# A nanobody against a DUF473 protein from Methanococcaceae

The target is a DUF473 domain-containing protein from the archaeal family Methanococcaceae, and the sequence used may represent just one domain.

Target sequence: MKALALTGVGPYAISEIVKNHVKTLSLKNICNLLALESSNVGDFLFITNVSKEDVISGTEGLIVQVKNISINNQNGYSRSCDEIESIVGKVQVELLGYASCSNVVETGLMDPSVVILKAKSVYEL

Starting nanobody: QVQLVESGGGLVQAGGSLRLSCAASGFAISEYNMAWYRQAPGKEREWVAAISDDGVIIKYADSVKGRFTISRDNAKNTVYLQMNSLKPEDTAVYYCYVLVEDRYWGQGTQVTVSA

Backbone model:
Amino acid sequence: MKALALTGVGPYAISEIVKNHVKTLSLKNICNLLALESSNVGDFLFITNVSKEDVISGTEGLIVQVKNISINNQNGYSRSCDEIESIVGKVQVELLGYASCSNVVETGLMDPSVVILKAKSVYEL
Amino acid sequence: QVQLVESGGGLVQAGGSLRLSCAASGFAISEYNMAWYRQAPGKEREWVAAISDDGVIIKYADSVKGRFTISRDNAKNTVYLQMNSLKPEDTAVYYCYVLVEDRYWGQGTQVTVSA
Repeated sequence: MKALALTGVGPYAISEIVKNHVKTLSLKNICNLLALESSNVGDFLFITNVSKEDVISGTEGLIVQVKNISINNQNGYSRSCDEIESIVGKVQVELLGYASCSNVVETGLMDPSVVILKAKSVYEL
Repeated sequence: QVQLVESGGGLVQAGGSLRLSCAASGFAISEYNMAWYRQAPGKEREWVAAISDDGVIIKYADSVKGRFTISRDNAKNTVYLQMNSLKPEDTAVYYCYVLVEDRYWGQGTQVTVSA
């Protein structure tokens, strides 16, 4: 199963997804923001606390479904140099199950992370 | 090139059934998750159903759960949406969707459910 990956997600956020099955994440990492920009409500994602560069075959994580996405500029950007633009992506996810990474698709430095997953457990639909 | 072509839409009375087909070309659906979305007039496009590449994960929006069934036929490179017990609120244009390297949509097929 191919999926975009959210990497480097904090252990506390992951534990809340496991506990509550639904959580809204706030993401600022460029690769995670690119994954959200490429995603729709209804898409499946892989979530791991492992950073992008450390994801390998056998890396474990969550399979989730996207329930809502918003990407907002928290500071105004002008053509002048008087402000630093800050972009925050918010994604509401629902836990579907657990998977391990079987392969990592090589992507560019400014591309979203793509992984091939082997499902370990999936909630019944 | 990646193309998705929906068919099977039409006019049906409430309580009726339709089967939508999504013929894919330019990629093998066996390698990708597939989904159906719909858009009613004046509303945002909403997700309806999804099926993983290996068929292990199948999910439905709450509004269609128990009435709609998504399936795939990898040999025909086609995804289906069986819609039963149709209601007027199911009236929408239905779109097939895939995420390959980018998002791809079909042209849509109109489903109209009369009271």

The site consists mainly of strands, including the target's N-terminal residues M1, K2 and L4 and the exposed hydrophobic side chains F44, I63 and L96. Beside them lies a largely polar stretch from S38 to D43. Numbering is sequential along each chain and follows no antibody scheme.

All structures and binding outcomes here are computed predictions, not measurements. Every substitution is in the nanobody, and each design is built on and compared with the reference, the best sequence up to that point.

## 1. E31D

Predicted affinity following E31D turns out essentially unchanged. Glutamate and the shorter aspartate both only graze target K2 from CDR1, so the swap preserves the charge and disturbs little. The starting sequence remains the reference.

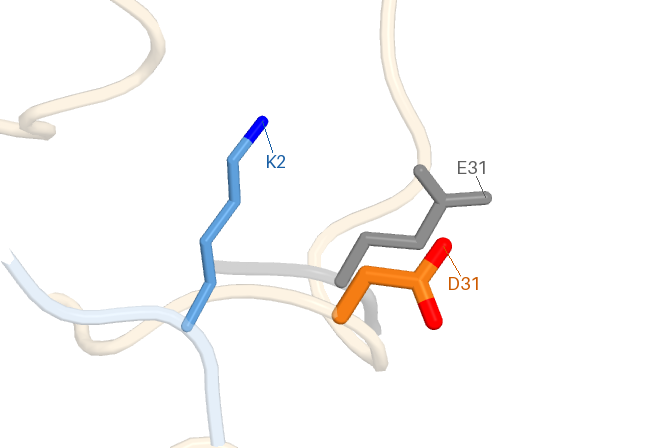
E31D beside target K2, with the old side chain gray, the new one orange and target residues blue. Dashes in these pictures mark polar contacts in a single prediction; the text goes by what most predictions agree on, which may be fewer bonds.

## 2. S52L

Modelled binding with S52L worsens sharply. In CDR2, S52 lies at the fringe of target M1 and F44, and the leucine variant yields no reliable complex. Leucine might seem to suit such hydrophobic neighbors, but there may be no room for it. It is not retained.

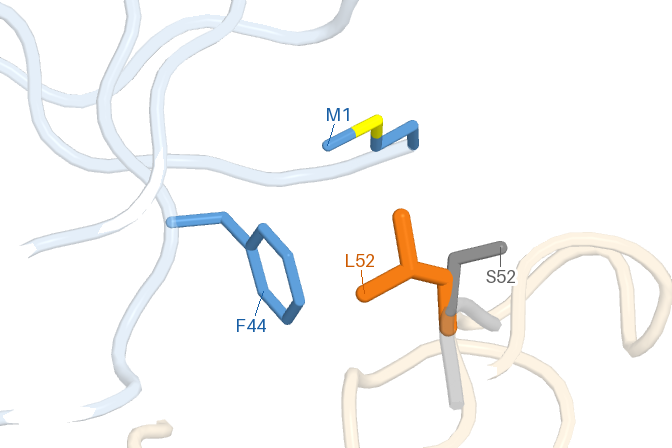
S52L with target M1 and F44.

## 3. Y32R + I58L + Y97R

Predicted binding by the Y32R + I58L + Y97R variant trails that of the reference. Originally, Y32 rests against target K2, I58 brushes L125, and Y97 lies against N40 and D43, hydrogen-bonding to the latter. The variant cannot be placed with confidence. Losing two interface aromatics is a plausible cause, although the three effects cannot be separated. All are discarded.

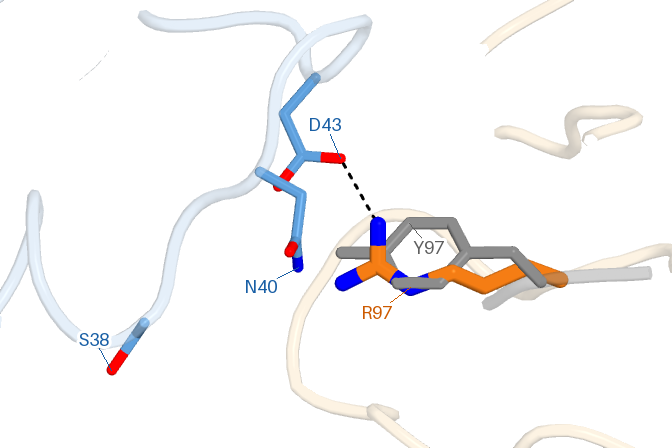
Y97R with target S38, N40 and D43.

## 4. R103Q

The sequence containing R103Q is predicted to bind the target more tightly. In CDR3, arginine hydrogen-bonds to target N40 and the backbone of E37 and S39, while leaning on S38. Glutamine instead bonds to the S38 backbone. The sparser contacts do not explain the gain, though a shorter, neutral side chain may be easier to accommodate on this polar edge. This design becomes the reference.

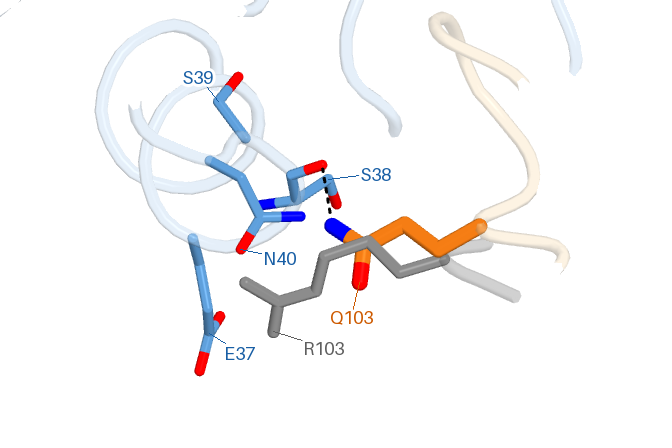
R103Q with target E37, S38, S39 and N40.

## 5. N33V

For N33V, the prediction is that binding is up. The CDR1 asparagine gives up a hydrogen bond to the backbone of target K2, and valine settles against M1 and F44. Binder E31 also gains a backbone-to-backbone hydrogen bond with K2. A compact nonpolar group probably complements the methionine and phenylalanine better than an amide does. N33V joins the reference.

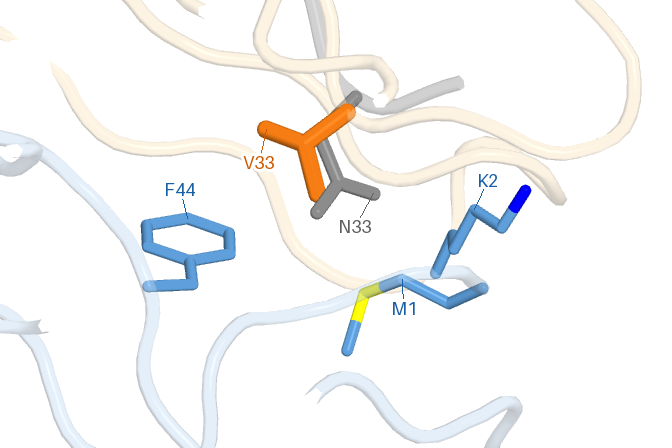
N33V with target M1, K2 and F44.

## 6. Y32Q

With Y32Q, the computed affinity for the target falls steeply. In the reference, Y32 both lies against target K2 and hydrogen-bonds to it, whereas the glutamine variant has no dependable pose. An amide can form hydrogen bonds but lacks the ring's broad surface, which may matter in this background. Tyrosine stays.

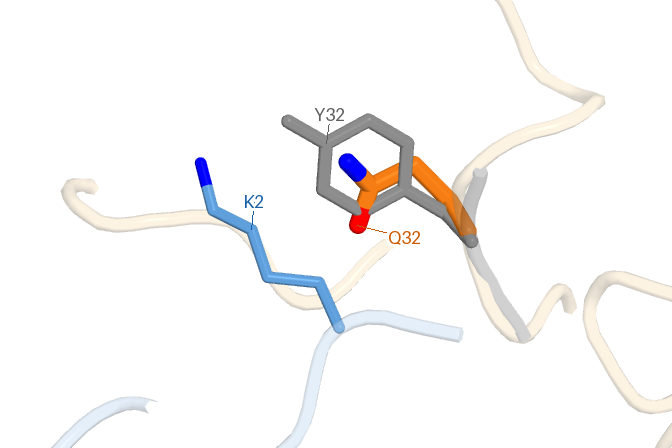
Y32Q near target K2, with the variant laid onto the reference pose.

## 7. V33R

Predicted affinity following V33R turns out much lower. Valine's contact with target M1 and F44 gives way to an uncertain complex. A long, charged side chain is probably a poor match for this hydrophobic spot, consistent with the earlier preference for valine over asparagine. V33 is kept.

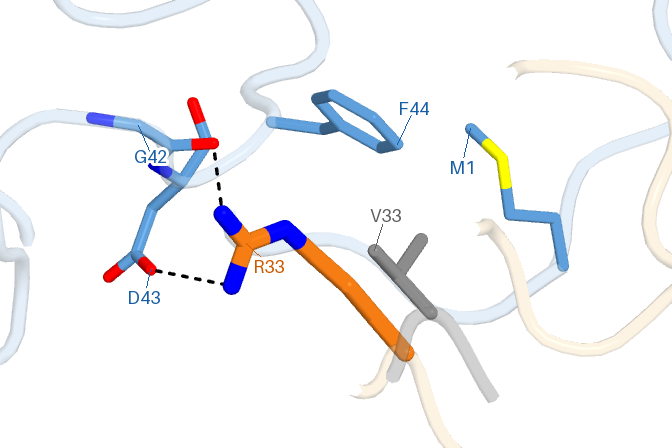
V33R with target M1, G42, D43 and F44.

## 8. S52G

Modelled binding with S52G worsens greatly. Serine makes only slight contact with target M1 and F44, yet removing its side chain leaves no trustworthy pose. Since both leucine and glycine fare badly, serine may help shape CDR2 in a tight space, a role its target contacts would not reveal. The reference is unchanged.

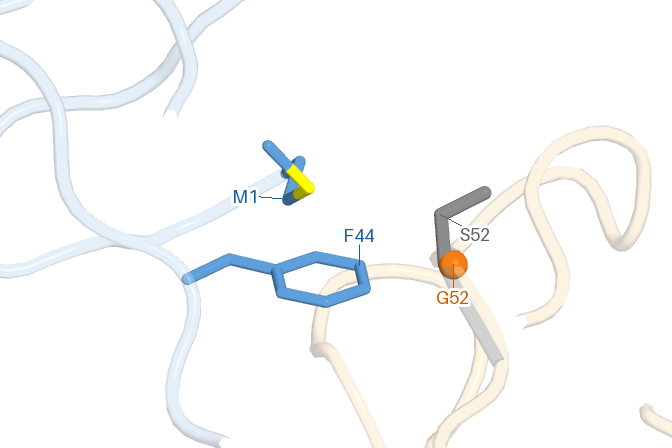
S52G near target M1 and F44, with the variant laid onto the reference pose.

## 9. Y32F

Predicted binding by the Y32F variant falls far behind that of the reference. Phenylalanine still rests against target K2 but lacks tyrosine's hydroxyl, and the hydrogen bond disappears. A new salt bridge between binder K59 and target E94 does not compensate. The hydroxyl appears useful here, although these contacts hardly account for so large a drop. Y32F is set aside.

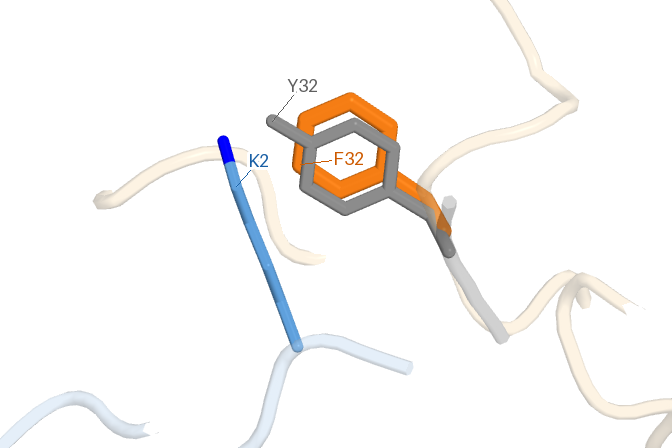
Y32F with target K2.

## 10. E31D + Y32Q + L99R

The sequence containing E31D + Y32Q + L99R is expected to bind about as tightly as the reference. D31 and Q32 only skim target K2, and their predecessors' hydrogen bonds to it are gone. In CDR3, R99 keeps leucine's contact with target L4 and also reaches S38, bonding to its backbone. The K59 salt bridge to target E94 appears, while binder W105 loses contact with N40.

Y32Q alone is very costly, so its companions seem to offset it, perhaps through the longer reach of R99. The reference stands.

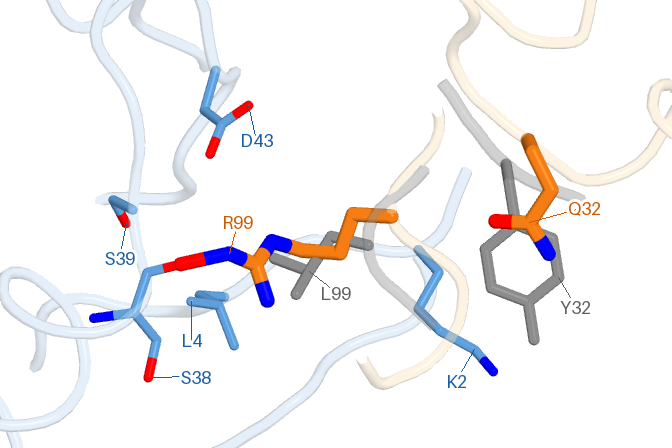
L99R and Y32Q with target K2, L4, S38, S39 and D43.

## 11. I57T

For I57T, the predicted verdict is that binding is far down. From CDR2, isoleucine nestles against target F44, I63 and V122, and with threonine no convincing complex emerges. Threonine is similarly branched but smaller and polar, so it probably covers this hydrophobic patch poorly. I57 remains.

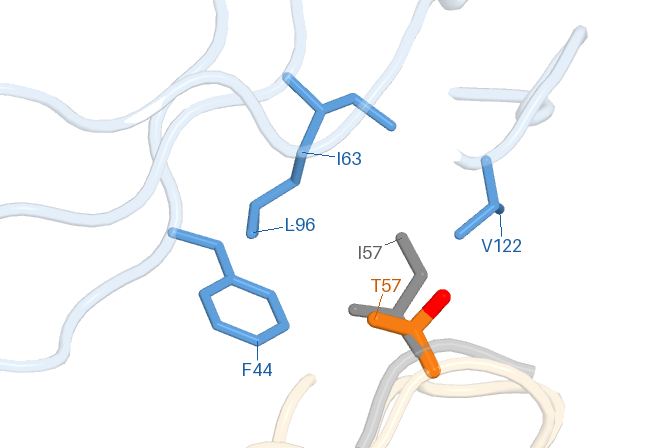
I57T near target F44, I63, L96 and V122, with the variant laid onto the reference pose.

## 12. Y32K

With Y32K, the modelled affinity falls markedly. The ring and hydroxyl that engage target K2 are removed, and the binder's placement becomes uncertain. Repulsion between the two lysines may add to the cost that other replacements of this tyrosine also incur. The substitution is dropped.

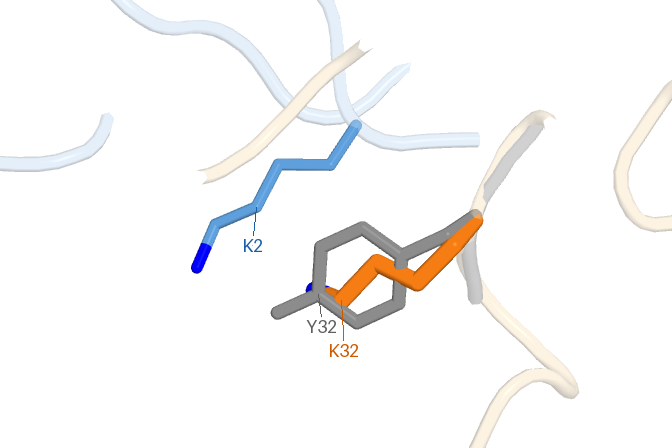
Y32K near target K2, with the variant laid onto the reference pose.

## 13. Y32M + V33P + L99F

Predicted affinity following Y32M + V33P + L99F turns out far lower. The replaced residues meet target K2, the M1 and F44 pair, and L4, respectively, and the variant has no credible pose. Methionine removes the tyrosine ring, proline constrains the CDR1 backbone, and phenylalanine adds bulk beside L4. Any of these could contribute, and none is carried forward.

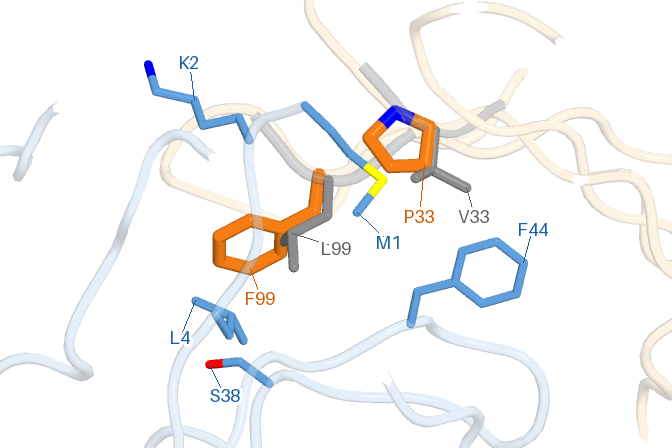
L99F and V33P near target M1, K2, L4, S38 and F44, with the variant laid onto the reference pose.

## 14. E31D + V56G + L99R

Computed binding with E31D + V56G + L99R improves. D31 preserves the backbone hydrogen bond to target K2, and G56 gives up only a glancing contact with V122. R99 again spans L4 and S38 and bonds to the S38 backbone. Elsewhere, binder K59 pairs with target E94 and Y97 bonds to N40, while Q103 and W105 lose their packing against S38 and N40, respectively.

Arginine's combination of a nonpolar stem and polar tip plausibly suits position 99, but its contribution is not isolated. All three substitutions enter the reference.

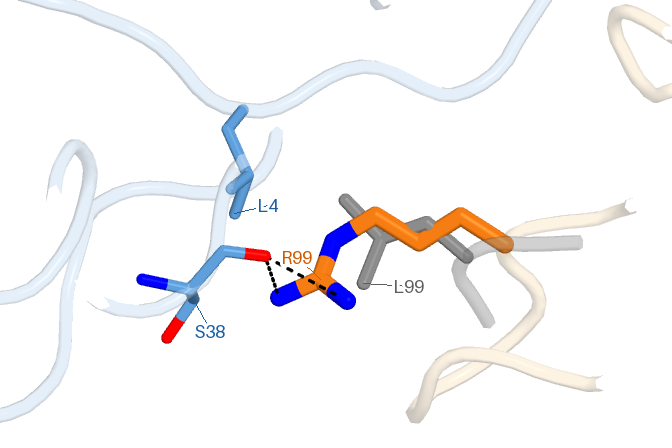
L99R with target L4 and S38.

## 15. D53Y + K59S + R99G

Predicted binding by the D53Y + K59S + R99G variant trails the reference by a wide margin. In the reference, D53 touches target M1 and bonds to its backbone, K59 pairs with E94 and leans on L96, and R99 bridges L4 and S38. Altering all three leaves the complex poorly defined, with no way to apportion the loss. The reference is kept.

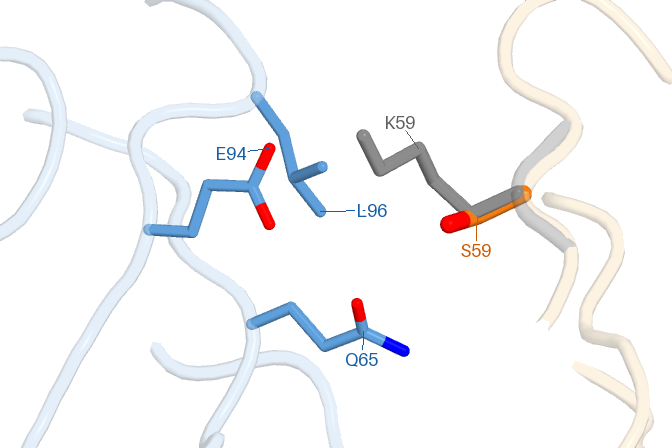
K59S near target Q65, E94 and L96, with the variant laid onto the reference pose.

## 16. K59S + R99H + D102R

The sequence containing K59S + R99H + D102R is predicted to bind more tightly. S59 exchanges lysine's contacts with target E94 and L96 for a hydrogen bond to Q65. H99 maintains the contacts with L4 and S38, including the backbone bond, and adds a hydrogen bond to D43. Position 102 has no persistent target contact before or after.

Histidine may fit this mixed surface well, though the gain belongs to the set. The E94 salt bridge is dispensable here, suggesting that the previous design's loss owes more to D53Y or R99G. This design becomes the reference.

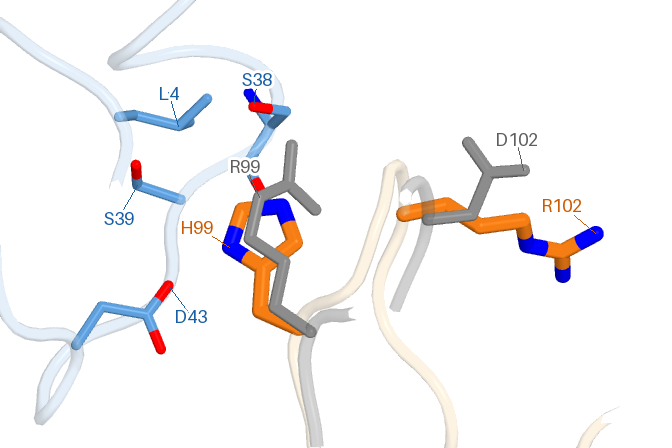
R99H and D102R with target L4, S38, S39 and D43.

## The resulting nanobody

Design 16 is the best overall, with a confidently modelled interface and far better predicted binding than the start. It carries E31D + N33V + V56G + K59S + L99H + D102R + R103Q.

Final sequence: QVQLVESGGGLVQAGGSLRLSCAASGFAISDYVMAWYRQAPGKEREWVAAISDDGGIISYADSVKGRFTISRDNAKNTVYLQMNSLKPEDTAVYYCYVHVERQYWGQGTQVTVSA

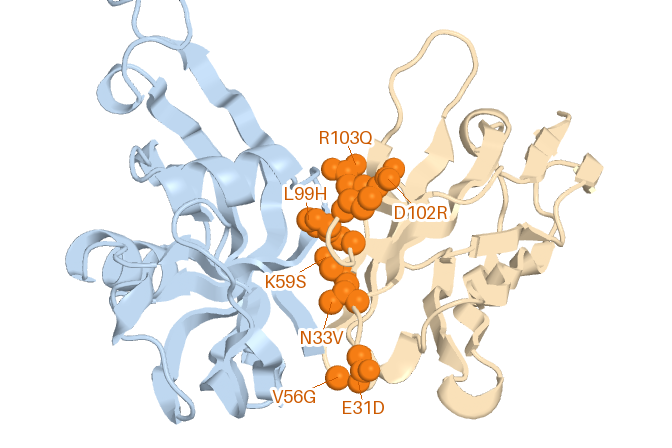
The final complex, with the target pale blue, the binder pale orange and side chains that differ from the start as orange spheres.

## What the target asks of a binder

The predictions favor nonpolar cover for target F44 and its neighbors, supplied by binder V33, A50 and I57. At the target's N-terminus, they favor Y32 against K2, with backbone hydrogen bonds from D31 to K2 and D53 to M1. Serine is preferred at 52 despite its slight contact.

Along the target's polar stretch, the favored side chains can form hydrogen bonds: Y97 to D43, Q103 to S38 and N40, and H99 to S38 and D43 while also touching L4. Framework Y37 and W47 meet target V41, G42 and Q65, and S59 also bonds to Q65, although the framework residues are never varied.

The predictions argue against arginine at 33, threonine at 57, leucine or glycine at 52, and replacing Y32 on its own. Substitutions at 56, 59, 99 and 102 are supported only in combination.